# Reading an antibody interface on peptide-methionine (R)-S-oxide reductase

The surface this antibody Fv covers on peptide-methionine (R)-S-oxide reductase is mostly loop. One stretch presents an arginine and a proline side by side, another offers a threonine and a tryptophan, and a few helix and strand residues complete the patch. All structures and binding changes here come from computation, and none has been checked by measurement.

Target sequence: MDTRTYPVTRTDAEWRQRLSAEQYAVMRQHGTERPGSCALNYEKRPGTFFCAGCDQPLFRGKTKFESGTGWPSFNDPESGSVETTTDRSHGMVRTEVHCATCGSHLGHVFPDGPPPTHQRYCINGVALNFTPDA

Starting Fv: VH: QVELVQSGAEVKKPGESLKISCKGSGYTFTGYLIGWVRQAPGKGLEWMGEIYPFEGLSEYSPSFQGQVTISADKSISTAYLQWSSLKASDTAMYYCARLDIDNYAFDYWGQGTLVTVSS VL: DIALTQPASVSGSPGQSITISCTGTSSDVGGDNAVSWYQQHPGKAPKLMIYEVSKRPSGVSNRFSGSKSGNTASLTISGLQAEDEADYYCSSSKKPKWEEVFGGGTKLTVL

Co-folded model of the target and the binder:
């Protein structure tokens, strides 16, 4: 597998200093937060969700929808903000989603989302910061 | 109306395999985990692990990691607890319980499955 | 993995109030972590009595109340009745981990 160099690159020590232990476990170690555990799961205001690792704008609030899963769910990322890989962990084949700017793990994408994209970007809330519009 | 119905009591010998079930009804299982809780005779409650059937993801107590398998079949609203090789120390009551992801509580419990392992 | 600490037994007379303690750490009982209480009569499955520290499910008597101070949660039962005689367990859901932990249990005797 080719090694991807990202525009924002930090050492493990720098990441551990910048991120909380929970954020590091998810974003750098490909963990999954417990469903329902992050307040952003319930965030419904207009605004922008940013990568917690590098402040890359990732999702607009208007693309967020209630999936009932317990994780923040979006049907469309900001153009060029994310990249994907194949994830074969847990006896499943899933499409992993990570920040295109810093490479931090965000979550997974599934083809069972609402129109117009029919995509469900299932994102760990600890990987996001939110800024409301008004 | 919410109900968790577990499979019947089991009498087994050491080294045998076993898979017990927990079938949920009266609710949509999205938004709920199913936990497995052991209670040895005369002892307290021990969390063994839990599964989110909607996504198929499970986590185990460190004390039970590698000793049991927790699985689910969401098409029939059923969770499972499975041993590949039972020990006498596995003799206990086993409960499944529904955990609400929003309030972090086991709000409904199955009736329990008594597993007796003796030679 | 670490059980929460509860007294092994407590007792009270009908009409009295009693309190059962549940002591853990800042990582399980303390902070913003949810604490629940369960009642278990002999031969029966546990029943949820208190969730999120102090909230009662529908159908649970207001004689049952919960609170927390620091790393210790408390279940208070006022106006004790004979049917309150049971085992009581606290539990904690550690956030954001996928981990639940129970207390060792307290046998309540109504004298």
């Amino acid at each position: 597998m080719d090694t991807r160099t990202y525009p924002v690159t930090r050492t493990d020590a720098e990441w551990r200093q910048r991120l909380s232990a929970e954020q590091y476990a998810v974003m750098r170690q490909h963990g999954t937060e417990r469903p329902g555990s992050c307040a952003l799961n319930y965030e419904k205001r207009p605004g922008t969700f940013f990568c917690a690792g590098c402040d890359q704008p990732l999702f607009r609030g208007k693309t967020k929808f209630e999936s009932g899963t317990g994780w923040p769910s979006f049907n469309d990322p900001e153009s060029g903000s994310v990249e994907t890989t194949t994830d074969r962990s847990h006896g499943m084949v899933r499409t992993e989603v990570h920040c295109a700017t810093c490479g931090s793990h965000l979550g997974h994408v599934f083809p069972d989302g609402p129109p117009p994209t029919h995509q469900r970007y299932c994102i760990n809330g600890v990987a996001l910061n939110f800024t409301p519009d008004a | 109306q919410v109900e968790l119905v577990q499979s019947g009591a089991e009498v087994k010998k050491p080294g045998e395999s076993l898979k017990i079930s927990c079938k949920g009804s009266g609710y949509t299982f999205t938004g709920y985990l199913i936990g497995w809780v052991r209670q040895a005779p005369g002892k307290g409650l021990e969390w063994m692990g839990e599964i989110y059937p909607f996504e198929g993801l499970s986590e185990y107590s460190p004390s039970f990691q590698g000793q049991v398998t927790i699985s689910a079949d969401k098409s029939i609203s059923t969770a499972y607890l499975q041993w590949s090789s039972l020990k006498a120390s596995d003799t206990a009551m086993y409960y499944c319980a529904r955990l609400d992801i929003d309030n972090y509580a086991f709000d409904y419990w199955g009736q329990g499955t008594l597993v007796t392992v003796s030679s | 993995d670490i059980a929460l600490t509860q007294p092994a037994s407590v007792s009270g007379s009908p009409g009295q109030s009693i309190t059962i303690s549940c002591t853990g750490t800042s990582s399980d009982v303390g902070g913003d972590n949810a604490v629940s209480w369960y009642q278990q009569h002999p031969g029966k499955a546990p029943k949820l009595m208190i969730y999120e520290v102090s909230k009662r499910p529908s159908g649970v008597s207001n004689r049952f109340s919960g609170s927390k101070s620091g790393n210790t949660a408390s279940l208070t039962i006022s106006g004790l009745q004979a049917e309150d005689e049971a085992d009581y367990y606290c539990s904690s859901s550690k956030k954001p981990k996928w981990e639940e932990v129970f207390g060792g249990g307290t046998k309540l005797t109504v004298l």

Binder residues carry the label HC (heavy chain) or LC (light chain), and numbering is sequential along each chain rather than following an antibody scheme. Each design is compared with the parent, meaning the best design up to that point.

## The CDR3 loops and the target's arginine-proline stretch

Design 1 pairs HC p.Tyr104Phe with LC p.Pro96Phe and yields a binder predicted to be about equivalent to the parent. Without its hydroxyl, HC residue 104 still rests on target Arg34 but loses its contact with Ser37 and its hydrogen bonds to the Gly36 and Ser37 backbone. LC Phe96 keeps the proline's contact with target Glu22 and its backbone hydrogen bond with Arg34, and also reaches Val26, Glu33 and Val126. A loss and a gain may be cancelling, though neither edit is tested alone. The parent stays.

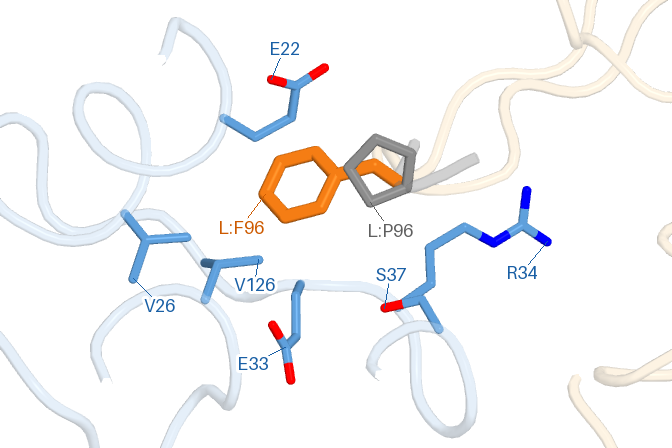
LC p.Pro96Phe, with the old side chain in gray, the new one in orange, and target residues including Glu22, Val26, Glu33 and Val126 in blue. These views use one predicted model apiece and draw its polar contacts as dashes; the text follows the consensus of the predictions, so the two can differ.

In design 2, the complex bearing HC p.Ile101Val is predicted to be looser than the parent's. HC Ile101 lies against target Pro35, while the valine variant cannot be placed reliably. Valine is one carbon smaller, so I infer that this nonpolar contact needs isoleucine's reach. The edit is dropped.

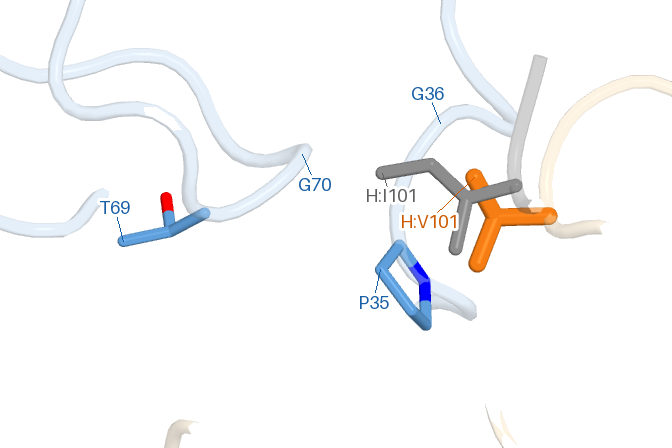
HC p.Ile101Val beside target Pro35, Gly36, Thr69 and Gly70.

## CDR-H2 and the surface around target Trp71

With HC p.Leu57Asp and HC p.Ile101Thr, design 3 is expected to bind less strongly. In the parent, HC Leu57 leans on target Trp71 and His90, and HC Ile101 covers target Pro35. The variant has no dependable model. Both edits put polar groups where hydrocarbon meets a ring, which is plausibly costly, but the blame cannot be divided. Neither is kept.

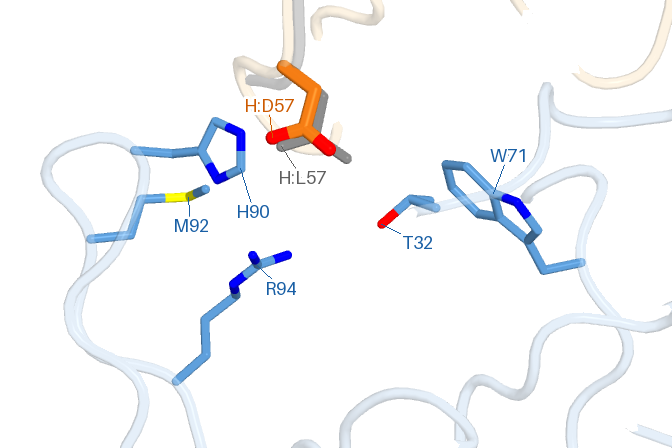
HC p.Leu57Asp, overlaid on the parent's pose, near target Thr32, Trp71 and His90.

As I read the prediction for design 4, HC p.Glu55Met plus LC p.Ser93Arg is a loss for binding. HC Glu55 sits against target Trp71 and forms a salt bridge with Arg120, whereas LC Ser93 only grazes target Arg34. The new contacts are uncertain. Methionine cannot form that salt bridge, and an added arginine might repel target Arg34, so either edit could be responsible. The parent stands.

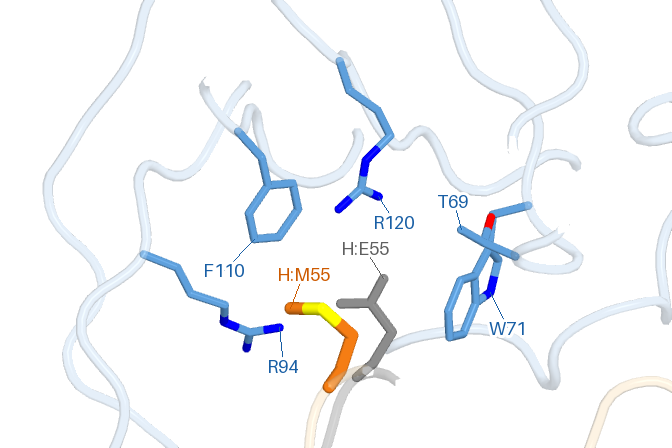
HC p.Glu55Met, overlaid on the parent's pose, with target Trp71, Phe110 and Arg120.

For design 5, carrying HC p.Phe54Leu, the computed association is favored over the parent's. Both side chains contact target Thr69, so the contacts do not explain the gain. Perhaps a smaller aliphatic group settles against this loop more easily than a flat ring. This design becomes the parent.

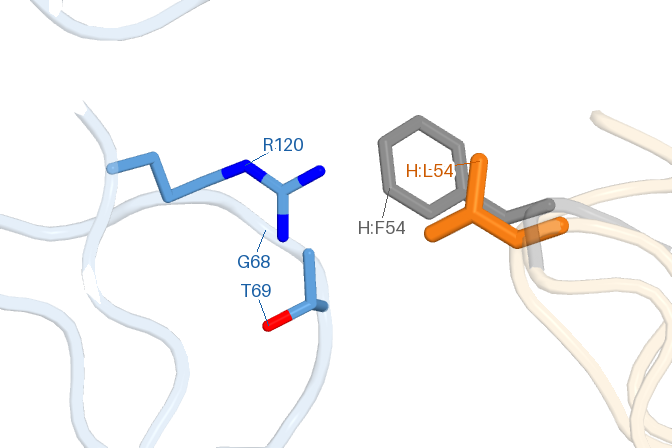
HC p.Phe54Leu beside target Gly68, Thr69 and Arg120.

Design 6 applies HC p.Leu57His and yields a tighter binder in the prediction. In this parent, HC Leu57 touches only target His90, and the histidine does the same. The new contacts appear elsewhere: LC Lys95 meets target Ser37, and the LC Glu99 backbone hydrogen-bonds to target Arg34. That suggests a small shift in how the whole Fv sits. The edit is carried forward alongside HC Leu54.

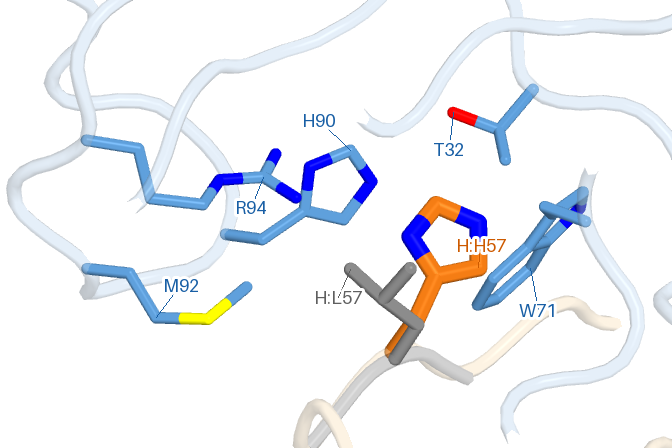
HC p.Leu57His among target Thr32, Trp71, His90, Met92 and Arg94.

## Charged and polar contacts at target Glu22, Arg34 and Arg120

With LC p.Pro96Lys, the design 7 complex is predicted to be far looser than the parent's. Here LC Pro96 nestles against target Glu22, Glu33 and Val126 and shares a backbone hydrogen bond with Arg34. Lysine retains only the Glu22 contact.

The disturbance spreads: HC Leu33 leaves target Pro35, and the contacts just gained by LC Lys95 and LC Glu99 vanish. New hydrogen bonds to target Arg34 from LC Ser93 and the LC Lys97 backbone evidently do not compensate. A lysine near glutamates looks attractive on paper, but this site seems to prefer a nonpolar ring, consistent with design 1. Proline stays.

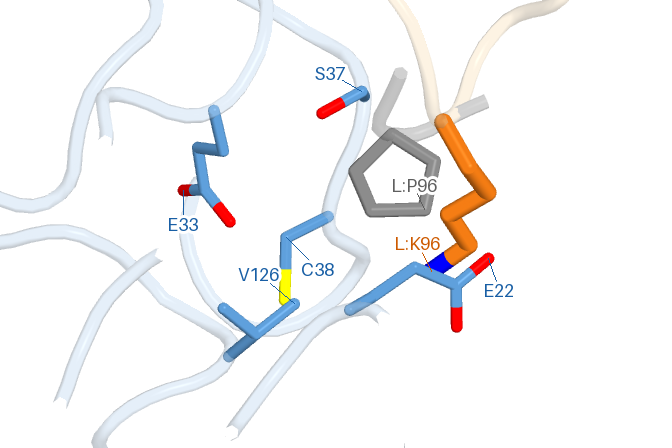
LC p.Pro96Lys with target Glu22, Glu33, Ser37 and Val126.

If the parent receives HC p.Glu55Leu, as in design 8, it is expected to bind far less strongly. The glutamate contacts target Trp71 and pairs with Arg120, and no trustworthy pose emerges for its replacement. Leucine could in principle cover the tryptophan but offers the arginine no charge. This single edit points to a preference for the carboxylate, which also fits design 4, and it is not kept.

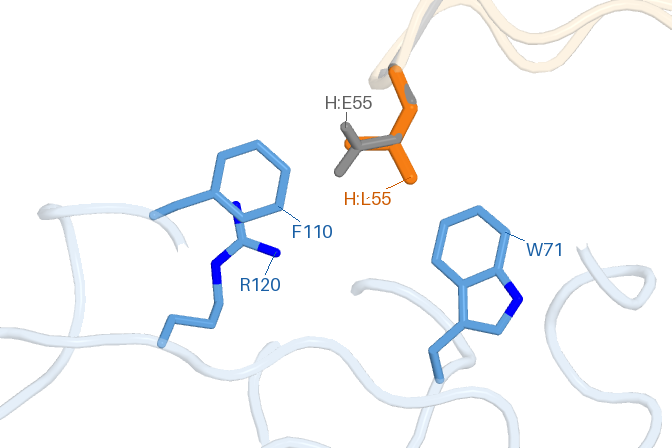
HC p.Glu55Leu, overlaid on the parent's pose, near target Trp71, Phe110 and Arg120.

Design 9 combines HC p.Tyr104Phe with LC p.Lys97Arg, which I read as a predicted loss for binding. HC Phe104 touches target Arg34 and Ser37 but lacks the hydrogen bond that this parent's tyrosine makes to the target Pro35 backbone. LC Arg97 forms a salt bridge with target Glu22, where the lysine merely brushes Arg34.

Meanwhile, target Arg34 gains a hydrogen bond from LC Ser93 and loses those to the backbone of LC Lys94 and LC Glu99. The edits cannot be separated, but a new salt bridge clearly does not guarantee a better prediction. Both are dropped.

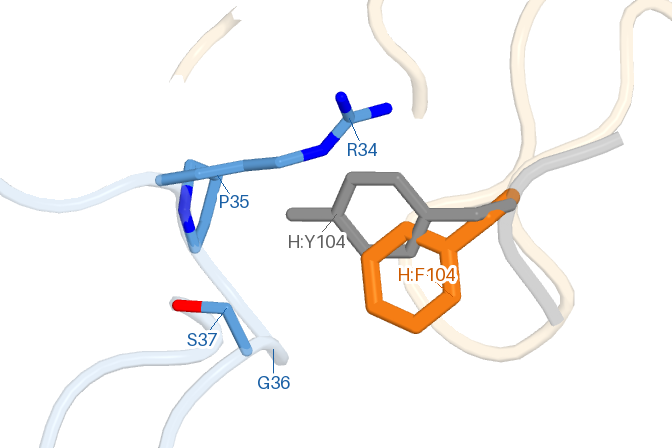
HC p.Tyr104Phe along target Arg34, Pro35, Gly36 and Ser37.

For design 10, carrying LC p.Lys95Leu, the modelled association is strongly disfavored relative to the parent's. LC Lys95 lies against target Ser37, and the leucine variant has no reliable placement. That modest contact hardly explains so large an effect. The lysine may help through its charge or by supporting the shape of CDR-L3, and it stays.

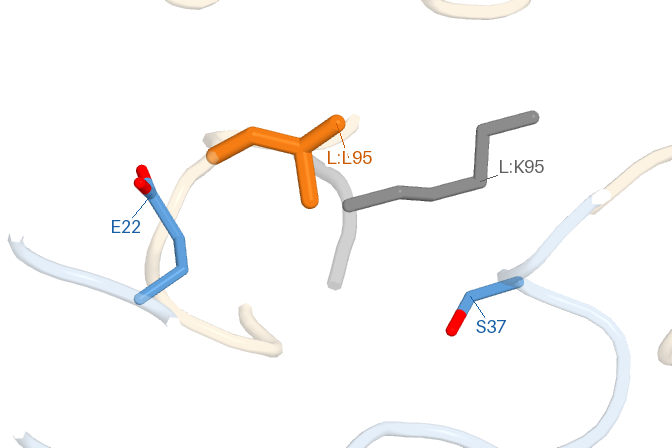
LC p.Lys95Leu, overlaid on the parent's pose, with target Glu22 and Ser37.

HC p.Glu50Tyr and LC p.Ser93Asp, applied together in design 11, yield a binder predicted to be much looser. HC Glu50 forms a salt bridge with target Arg34, which LC Ser93 scarcely reaches. The variant's geometry is unresolved. I suspect the exchange of a charge partner for a bulky ring, although the aspartate could also be at fault. The parent is unchanged.

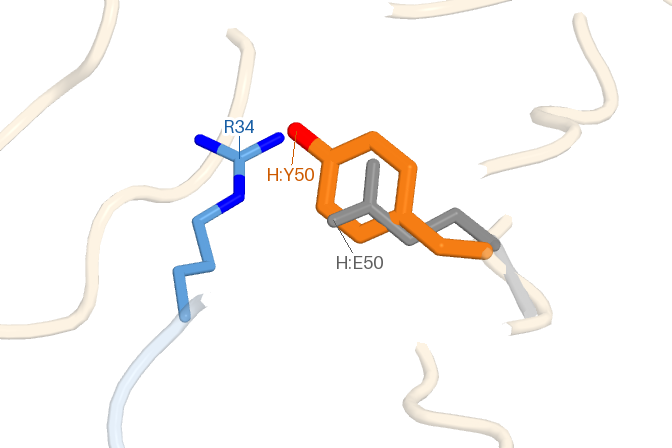
HC p.Glu50Tyr, overlaid on the parent's pose, beside target Arg34.

## CDR-L3 and the heavy-chain contacts at target His90 and Tyr42

The design 12 complex, bearing HC p.His57Thr and LC p.Lys97Glu, is computed to be far looser than the parent's. HC His57 rests on target His90 and LC Lys97 is at the fringe of target Arg34, but their replacements cannot be located with confidence. Threonine may be too short, or the glutamate may be repelled by target Glu22, which this position reaches in design 9. Neither edit goes forward.

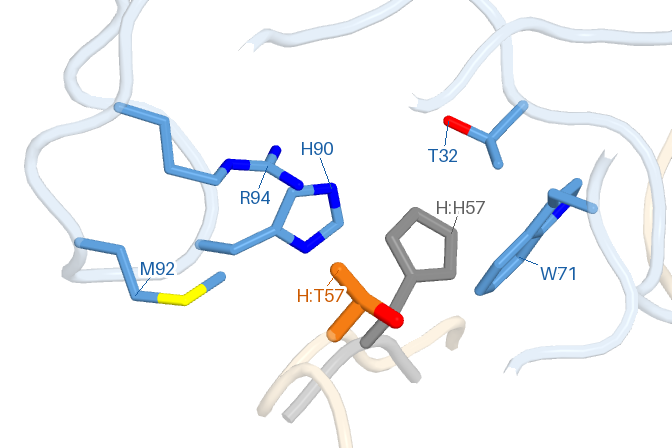
HC p.His57Thr near target Thr32, Trp71, His90 and Met92.

Given HC p.Asp102Glu and LC p.Glu100Asp, design 13 is expected to bind more strongly. HC residue 102 makes only glancing contact with target Tyr42 before and after, and LC residue 100 keeps its salt bridge with target Arg34. The charges stay while one side chain lengthens and the other shortens. Better geometry is possible, but the contacts show no cause and single out neither edit. Both join the parent.

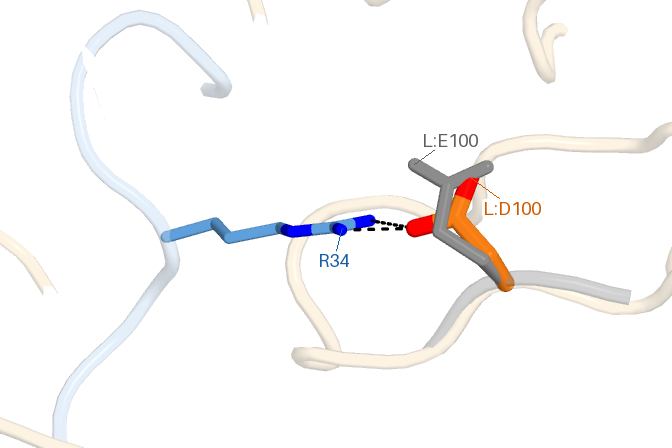
LC p.Glu100Asp beside target Arg34.

Design 14 makes HC p.His57Leu and LC p.Lys94Met, and I see the pair as a predicted gain for binding. HC His57 contacts target Thr32 and His90 in this parent, and the restored leucine trades Thr32 for Trp71. LC Met94 preserves the backbone hydrogen bond to target Arg34. Since histidine beats leucine in design 6, leucine cannot be called generally superior: the methionine may supply the gain, or the preference may depend on the surrounding sequence. Both edits are kept.

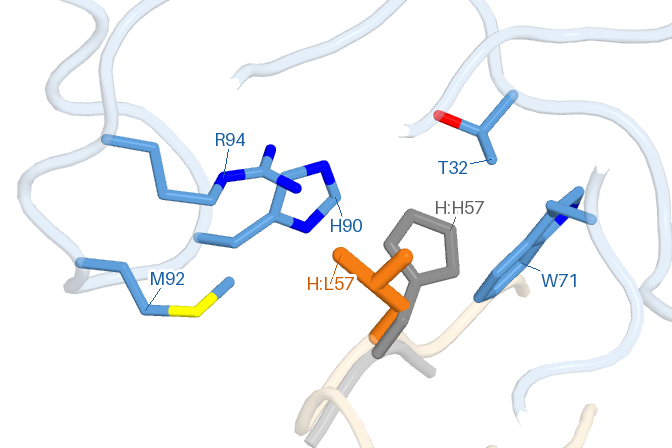
HC p.His57Leu among target Thr32, Trp71, His90, Met92 and Arg94.

## The interface as a whole

Design 14 is the best overall, with a confidently modelled interface and far better predicted binding than the starting Fv. Its net edits are HC p.Phe54Leu, HC p.Asp102Glu, LC p.Lys94Met and LC p.Glu100Asp.

Final Fv: VH: QVELVQSGAEVKKPGESLKISCKGSGYTFTGYLIGWVRQAPGKGLEWMGEIYPLEGLSEYSPSFQGQVTISADKSISTAYLQWSSLKASDTAMYYCARLDIENYAFDYWGQGTLVTVSS VL: DIALTQPASVSGSPGQSITISCTGTSSDVGGDNAVSWYQQHPGKAPKLMIYEVSKRPSGVSNRFSGSKSGNTASLTISGLQAEDEADYYCSSSMKPKWEDVFGGGTKLTVL

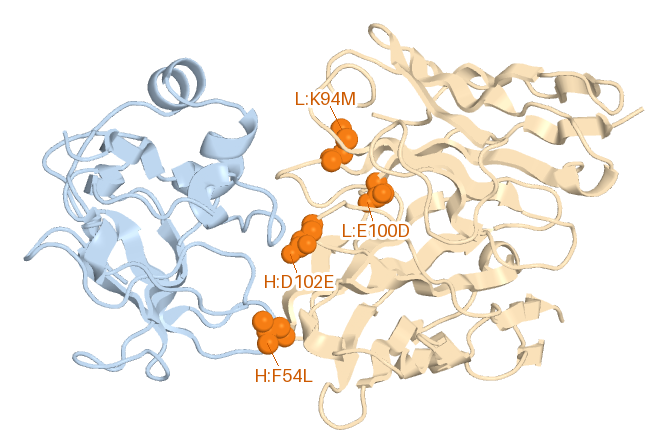
The whole final complex, with the target in pale blue, the binder in pale orange, and side chains that differ from the start as orange spheres.

The predictions favor a binder built around target Arg34 and Pro35. The arginine takes salt bridges from HC Glu50 and LC Asp100, backbone hydrogen bonds from LC Met94, Pro96 and Glu99, and aromatic cover from HC Tyr104 and LC Trp98. The proline meets HC Leu33, Tyr52 and Ile101, along with LC Trp98. Some of these, including HC Tyr52 and LC Trp98, are never edited, so their importance rests on modelled contacts alone.

Around target Thr69, Trp71 and His90, the predictions favor leucine at HC 54, leucine or histidine at HC 57, and glutamate at HC 55, although its salt bridge to target Arg120 is absent from the final model.

They argue most strongly against leucine at HC 55 or LC 95 and lysine at LC 96, and also against shortening HC Ile101. With less certainty, because the edits come in pairs, they discourage replacing HC Glu50, charging LC Ser93, making LC 97 acidic, or putting a short polar side chain at HC 57.